# Reshaping a minibinder against ATG12

The target was the ubiquitin-like protein ATG12 from Heterotrichida.

Target sequence: MEEEPLTTPAAESPIKSPGIDRDDKITVHVKPVGNAPILKKSKFKVSGLEQFNTIITFLRNQIKAKDIFLYINSSFSPPPDAIIGDLFSCFKVGGELIVNYAIVEAWG

Starting minibinder: GPETLILNILGVLGEFEPLDDVKDNFMDIFQLLHRGEKKEKTKAYIREVIKVVERNRKFYEARAYQSQEIKEMVEALKQGKAILEQVLKELDQQ

Backbone model:
């Protein structure tokens, strides 16, 4: 008589990370340049309290490449210890932080 | 190490759009590990994510007969849980 309760997993994103709060998250939109591999999912959320090396480490793993070059606004390559929230404040476009990535060999 | 385990499973989960919310939870785990968050806080969060993964696994496993994609999502969720359990074990060894 009773159907098994249906969980609606897609509607639930509610568990809060204890060290990653609420409105701290910034959407990072990564875009390939040249022959860089295209990621199936090009947007992800990162706390603005994190350093830019978080994005570097993530992309190196996802692209399976150690020789990538990341830059913002078509020209600025942030240092690894730059605070993502600061980069967002300075360079946001449409409420997102756009980060370009390229394979280093494409420039040599 | 624990960080690399999470990064690798993010790639597997990223194959499936319906799992995007679960992937966001794993992304949070990566960030906690990467910045060196307190071990006990990270473990507590991981245990909550395991509950979410199990809820998703049960939901999709009941529907796995419908398509190969759903079967693959179930396998990805099983892998996700196993990875989270391994990360908990490795954090206990620190």
């Amino acid at each position: 008589m009773e159907e098994e309760p249906l969980t609606t997993p897609a509607a639930e994103s509610p568990i809060k990370s204890p060290g990653i709060d609420r409105d701290d998250k910034i959407t990072v939109h990564v875009k390939p340049v040249g022959n860089a591999p295209i990621l199936k999912k090009s947007k992800f959320k990162v706390s603005g309290l994190e350093q830019f090396n978080t994005i570097i480490t993530f992309l190196r793993n996802q692209i399976k490449a150690k020789d990538i070059f990341l830059y913002i606004n078509s020209s600025f390559s942030p240092p690894p210890d730059a605070i993502i929230g600061d980069l967002f404040s300075c360079f946001k476009v449409g409420g997102e932080l756009i980060v370009n990535y390229a394979i280093v060999e494409a420039w040599g | 190490g624990p960080e690399t385990l999470i990064l690798n499973i993010l790639g597997v989960l990223g194959e499936f759009e319906p799992l995007d919310d679960v992937k966001d939870n794993f992304m949070d785990i990566f960030q906690l590990l990467h910045r060196g968050e307190k071990k006990e806080k990270t473990k507590a969060y991981i245990r909550e994510v395991i509950k979410v993964v199990e809820r998703n696994r049960k939901f999709y496993e009941a529907r796995a007969y419908q398509s190969q994609e759903i079967k693959e999502m179930v396998e990805a969720l099983k892998q996700g849980k196993a990875i989270l359990e391994q990360v908990l074990k490795e954090l206990d060894q620190q």

All structures and binding effects described here were computed rather than observed.

## 1. I9M

We began in the binder's first helix with I9M, which was predicted to improve binding. Neither isoleucine nor the more flexible methionine kept a lasting contact with the target, so the interface offered no explanation. This mutant became the incumbent, the design on which the next was built and against which it was judged.

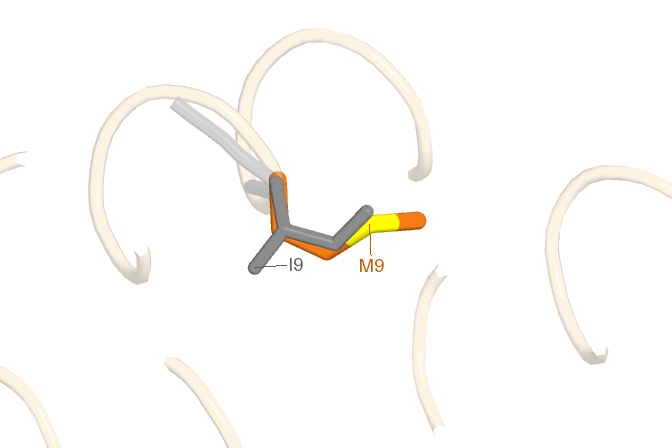
I9M, with the old side chain gray and the new one orange; target residues, blue in close-ups, were too distant to draw. The close-ups each come from a single predicted structure, whose polar contacts are dashed; the description keeps to bonds found in a majority of the models.

## 2. Y45F

Y45F, in helix 3, was predicted to impair binding severely. The tyrosine had lain against target loop residues I15 through P18, whereas the mutant could not be placed reliably. Only a hydroxyl had been removed, which suggested that the ring's polar tip mattered beside this loop.

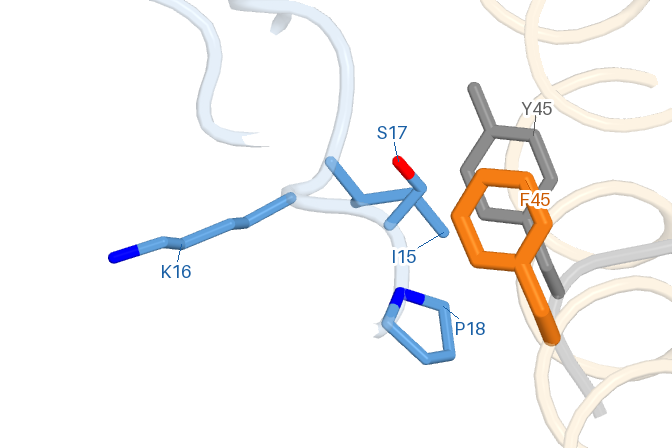
Y45F beside target I15, K16, S17 and P18.

## 3. N25D

In helix 2, N25D was predicted to be harmful. Asparagine had grazed target I15, while aspartate formed a hydrogen bond to target S17. However, binder D28, L32 and N56 lost their packing against target S17, P18 and P9, respectively. In this background, those losses may have outweighed the new bond.

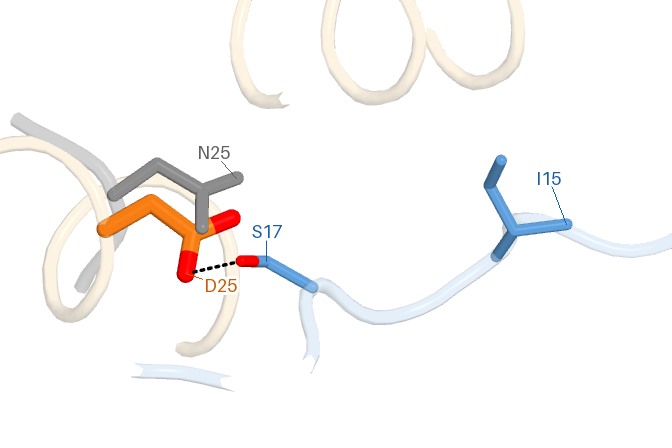
N25D with target I15 and S17.

## 4. G11F

Back in helix 1, G11F was predicted to be very harmful. Glycine had just reached target Q62, and with phenylalanine no dependable complex emerged. That faint original contact did not explain the loss, or establish that the position needed to be small.

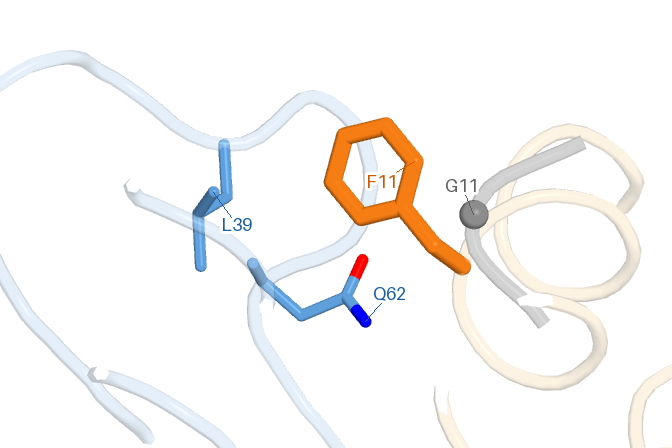
G11F near target L39 and Q62.

## 5. N8D/N25L/L32M

The combination N8D/N25L/L32M, spanning helices 1 and 2, was predicted to impair binding. Binder D8 kept the hydrogen bond to target N61 and added a salt bridge to target K64. But L25 merely brushed the target loop, and M32 gave up leucine's packing on target P18 and I20.

The binder also shifted, gaining polar contacts with target R22 and K25 while losing packing on target S17 and P9. Poorer packing was a plausible cause, though no single replacement could be blamed.

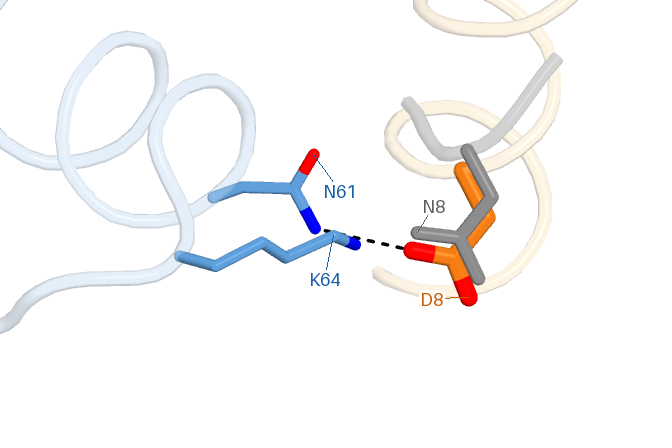
N8D with target N61 and K64.

## 6. E15Q

The helix 1 replacement E15Q was predicted to be harmful. Glutamine preserved the backbone hydrogen bond to target K40 but, being neutral, lost the salt bridge. Since the two side chains have nearly the same shape, charge was the likely difference.

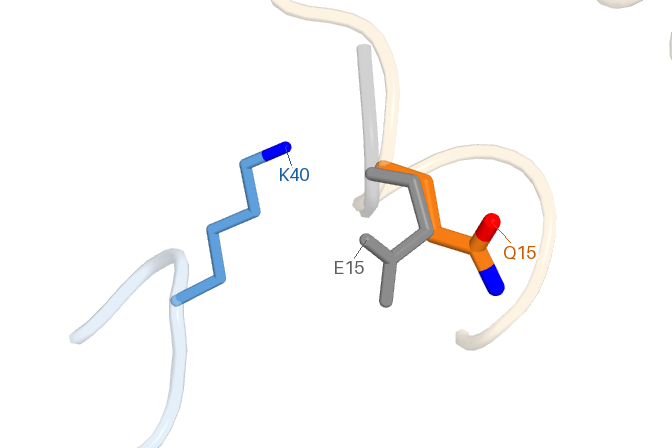
E15Q facing target K40.

## 7. L7I/G11A/K58Q

Next came L7I/G11A/K58Q, predicted to impair binding greatly. In helix 1, L7 had packed against target F58 and N61, with a backbone hydrogen bond to target Q62, which binder G11 also skimmed. Binder K58, in helix 3, had no regular partner. The mutant found no convincing position, perhaps because isoleucine's branching fitted poorly, but the replacements were not tested separately.

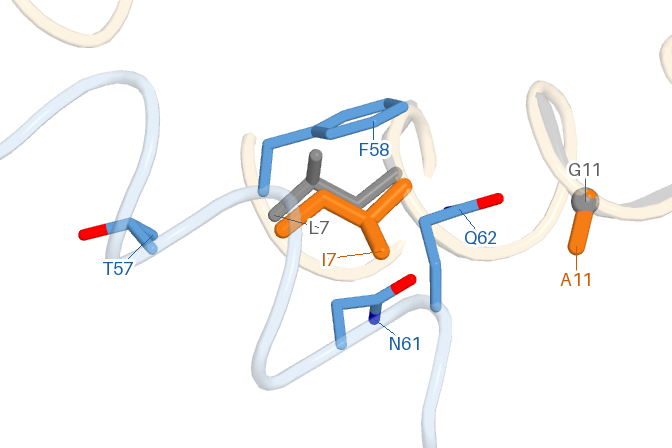
L7I/G11A overlaid on the incumbent's pose, with target T57, F58, N61 and Q62.

## 8. F30R

F30R, in helix 2, was predicted to do serious harm. Phenylalanine had rested on T54, T57 and F58 of a target helix, and the arginine mutant had no reliable binding mode. A flexible, charged side chain was probably ill suited to this surface of methyl groups and an aromatic ring.

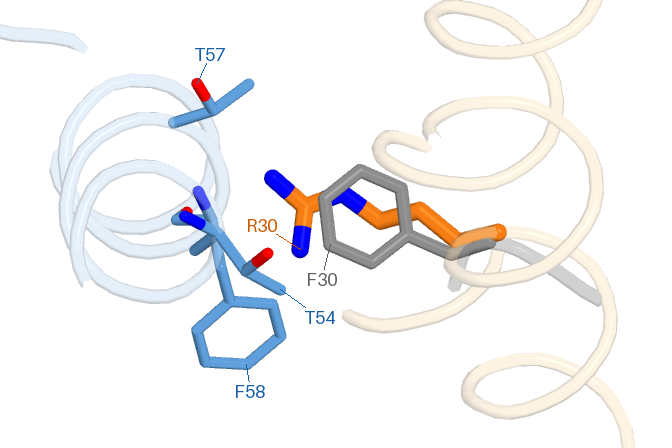
F30R overlaid on the incumbent's pose, with target T54, T57 and F58.

## 9. H34L

One turn further along, H34L was also predicted to be very harmful. Histidine had hydrogen-bonded to target N53 while packing on target T54 and T57. With leucine, the binder's placement became uncertain. Leucine's side chain cannot hydrogen-bond, so hydrophobic bulk alone apparently fell short here.

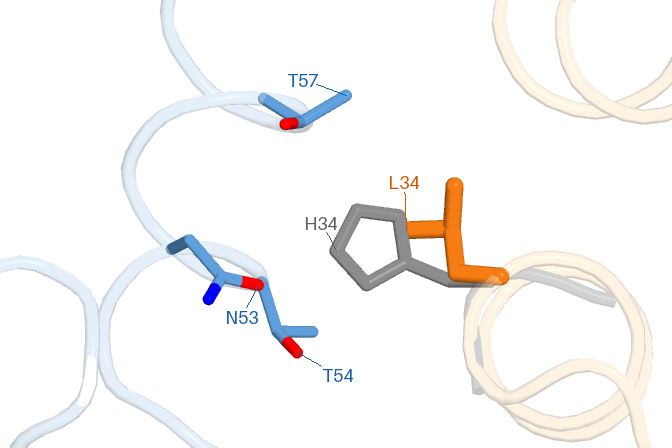
H34L overlaid on the incumbent's pose, with target N53, T54 and T57.

## 10. N8G/E15M/D20N

N8G/E15M/D20N, across helices 1 and 2, was predicted to impair binding sharply. The original side chains had supplied a hydrogen bond to target N61 and salt bridges to target K40 and K41. The mutant yielded no trustworthy complex. Removing both charges opposite the lysines probably contributed, and glycine may also have loosened the helix.

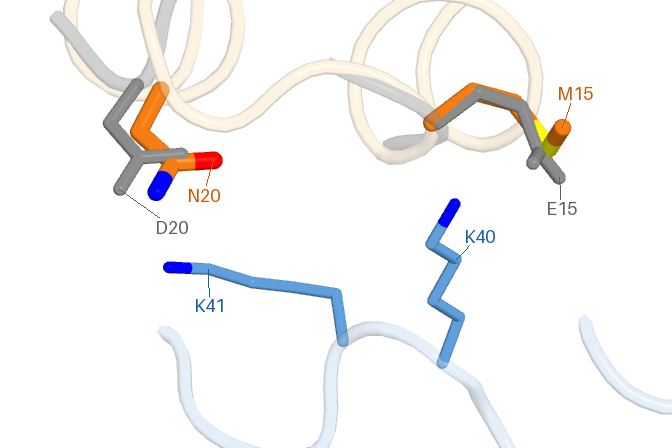
E15M/D20N overlaid on the incumbent's pose, with target K40 and K41.

## 11. D28W

For D28W, in helix 2, the prediction was severely impaired binding. Aspartate had packed on target S17 and I20, hydrogen-bonded to that serine and formed a salt bridge with target K25. Tryptophan left the arrangement unresolved, plausibly because it put a bulky, neutral ring into a close polar network.

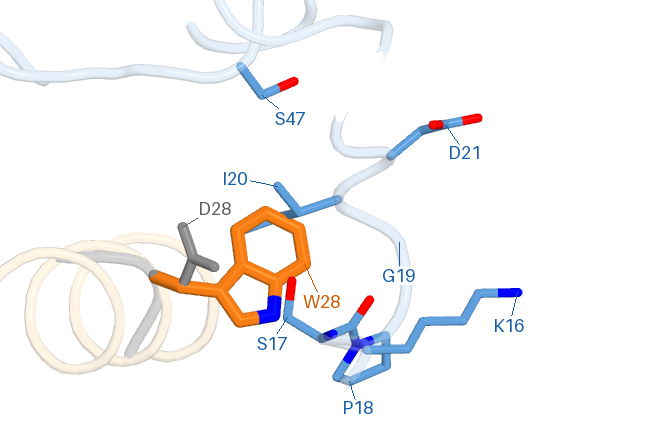
D28W overlaid on the incumbent's pose, with target K16 through D21 and S47.

## 12. T4Y/G14Q/D21M

Together, T4Y/G14Q/D21M were predicted to be highly harmful. In helix 1, T4 had lacked a steady partner and G14 had grazed target K40; in helix 2, D21 had packed on target A10. The mutant could not be positioned with confidence, and these sparse contacts did not reveal why.

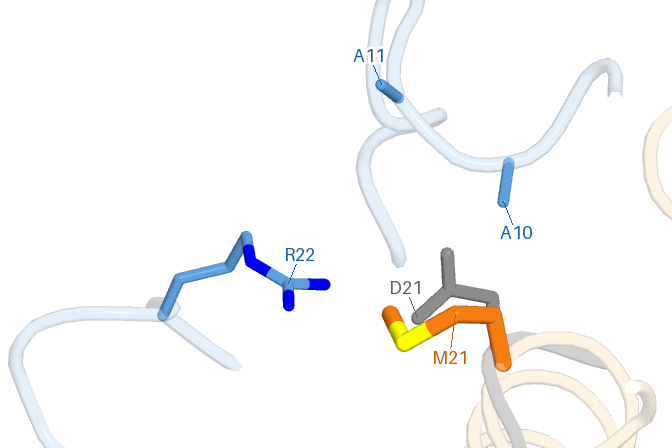
D21M overlaid on the incumbent's pose, with target A10, A11 and R22.

## 13. D21P

The single replacement D21P was predicted to impair binding. Proline lost the contact with target A10, and binder E15 exchanged its backbone hydrogen bond to target K40 for packing. Proline's rigid backbone may have disturbed the early part of helix 2. The incumbent still carried only I9M.

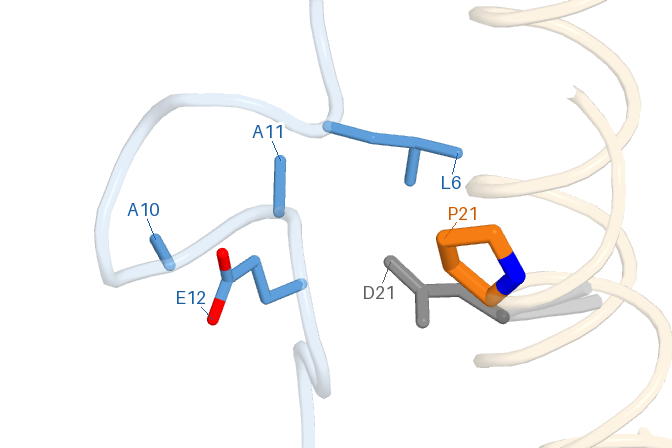
D21P near target L6, A10, A11 and E12.

## 14. K23Y/N25D/Y65H

K23Y/N25D/Y65H was predicted to improve binding greatly and became the incumbent. Binder K23, in helix 2, had held a positive charge near target K41. Tyrosine removed that likely repulsion and packed against the lysine instead. Binder D25 traded a glancing contact with target I15 for a hydrogen bond to target S17, while position 65, in helix 3, had no lasting contact before or after.

The binder shifted as well. Its R35 gained a salt bridge to target D21, and its Y45 hydrogen-bonded to target S17 and packed on target G19, although some other loop packing was lost. Because N25D alone had been predicted to be harmful, K23Y was a tempting explanation, but no mutant isolated it.

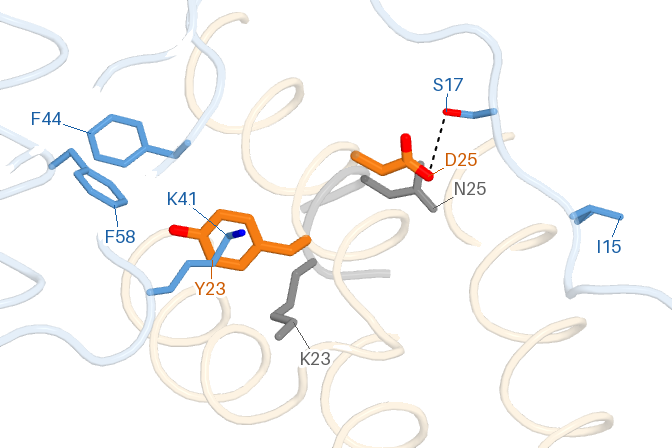
K23Y/N25D with target I15, S17, K41, F44 and F58.

## 15. F59I

On this new background, F59I in helix 3 was predicted to be helpful and was kept. Phenylalanine had made no persistent contact in the incumbent, whereas isoleucine settled against target E12, S13 and P14. The smaller, branched side chain seemed to fit this stretch better.

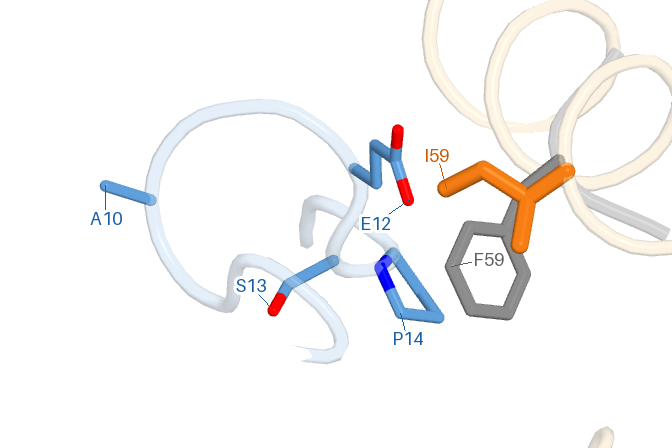
F59I with target A10, E12, S13 and P14.

## 16. G11Y

G11Y, in helix 1, was predicted to be harmless, leaving binding about the same and the incumbent in place. Tyrosine packed on target Q62, which glycine had only brushed, without evident benefit. An aromatic ring could therefore fit here. The contrast with G11F might have reflected the hydroxyl or the changed background.

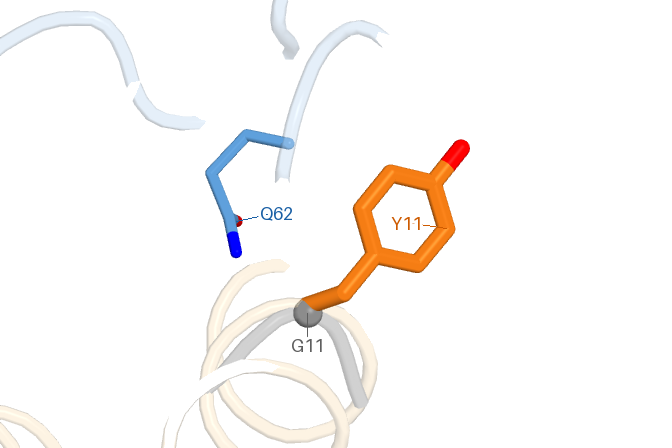
G11Y beside target Q62.

## What the predictions favored

The best design carried I9M/K23Y/N25D/F59I/Y65H and was predicted to bind far better than the starting one.

Final sequence: GPETLILNMLGVLGEFEPLDDVYDDFMDIFQLLHRGEKKEKTKAYIREVIKVVERNRKIYEARAHQSQEIKEMVEALKQGKAILEQVLKELDQQ

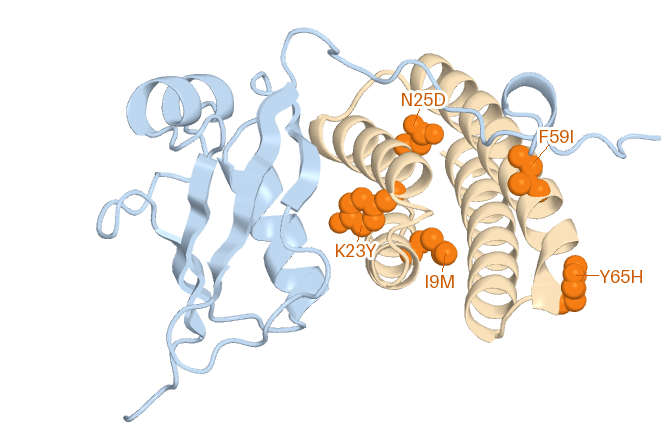
The final complex, with the target pale blue, the binder pale orange and the side chains changed from the start as orange spheres.

Against the target helix around F58, the predictions favored a binder with hydrophobic L7 and F30, accompanied by the untested L10 and M27, and with H34 both packing and hydrogen-bonding. Opposite target K40 and K41, they favored acidic side chains at binder positions 15 and 20, although the final E15 kept only its backbone hydrogen bond. The best design also had a neutral aromatic at 23.

Along the target's E12 to K25 stretch, the predictions favored a small acid at binder position 28, a hydroxyl-bearing ring at 45 and a compact hydrophobic side chain at 59, with binder L32 packing on target I20. Methionine was preferred at binder position 9 for unclear reasons. The binder changes they disfavored included arginine at 30, leucine at 34, tryptophan at 28, proline at 21, and removing negative charge opposite the target's lysines.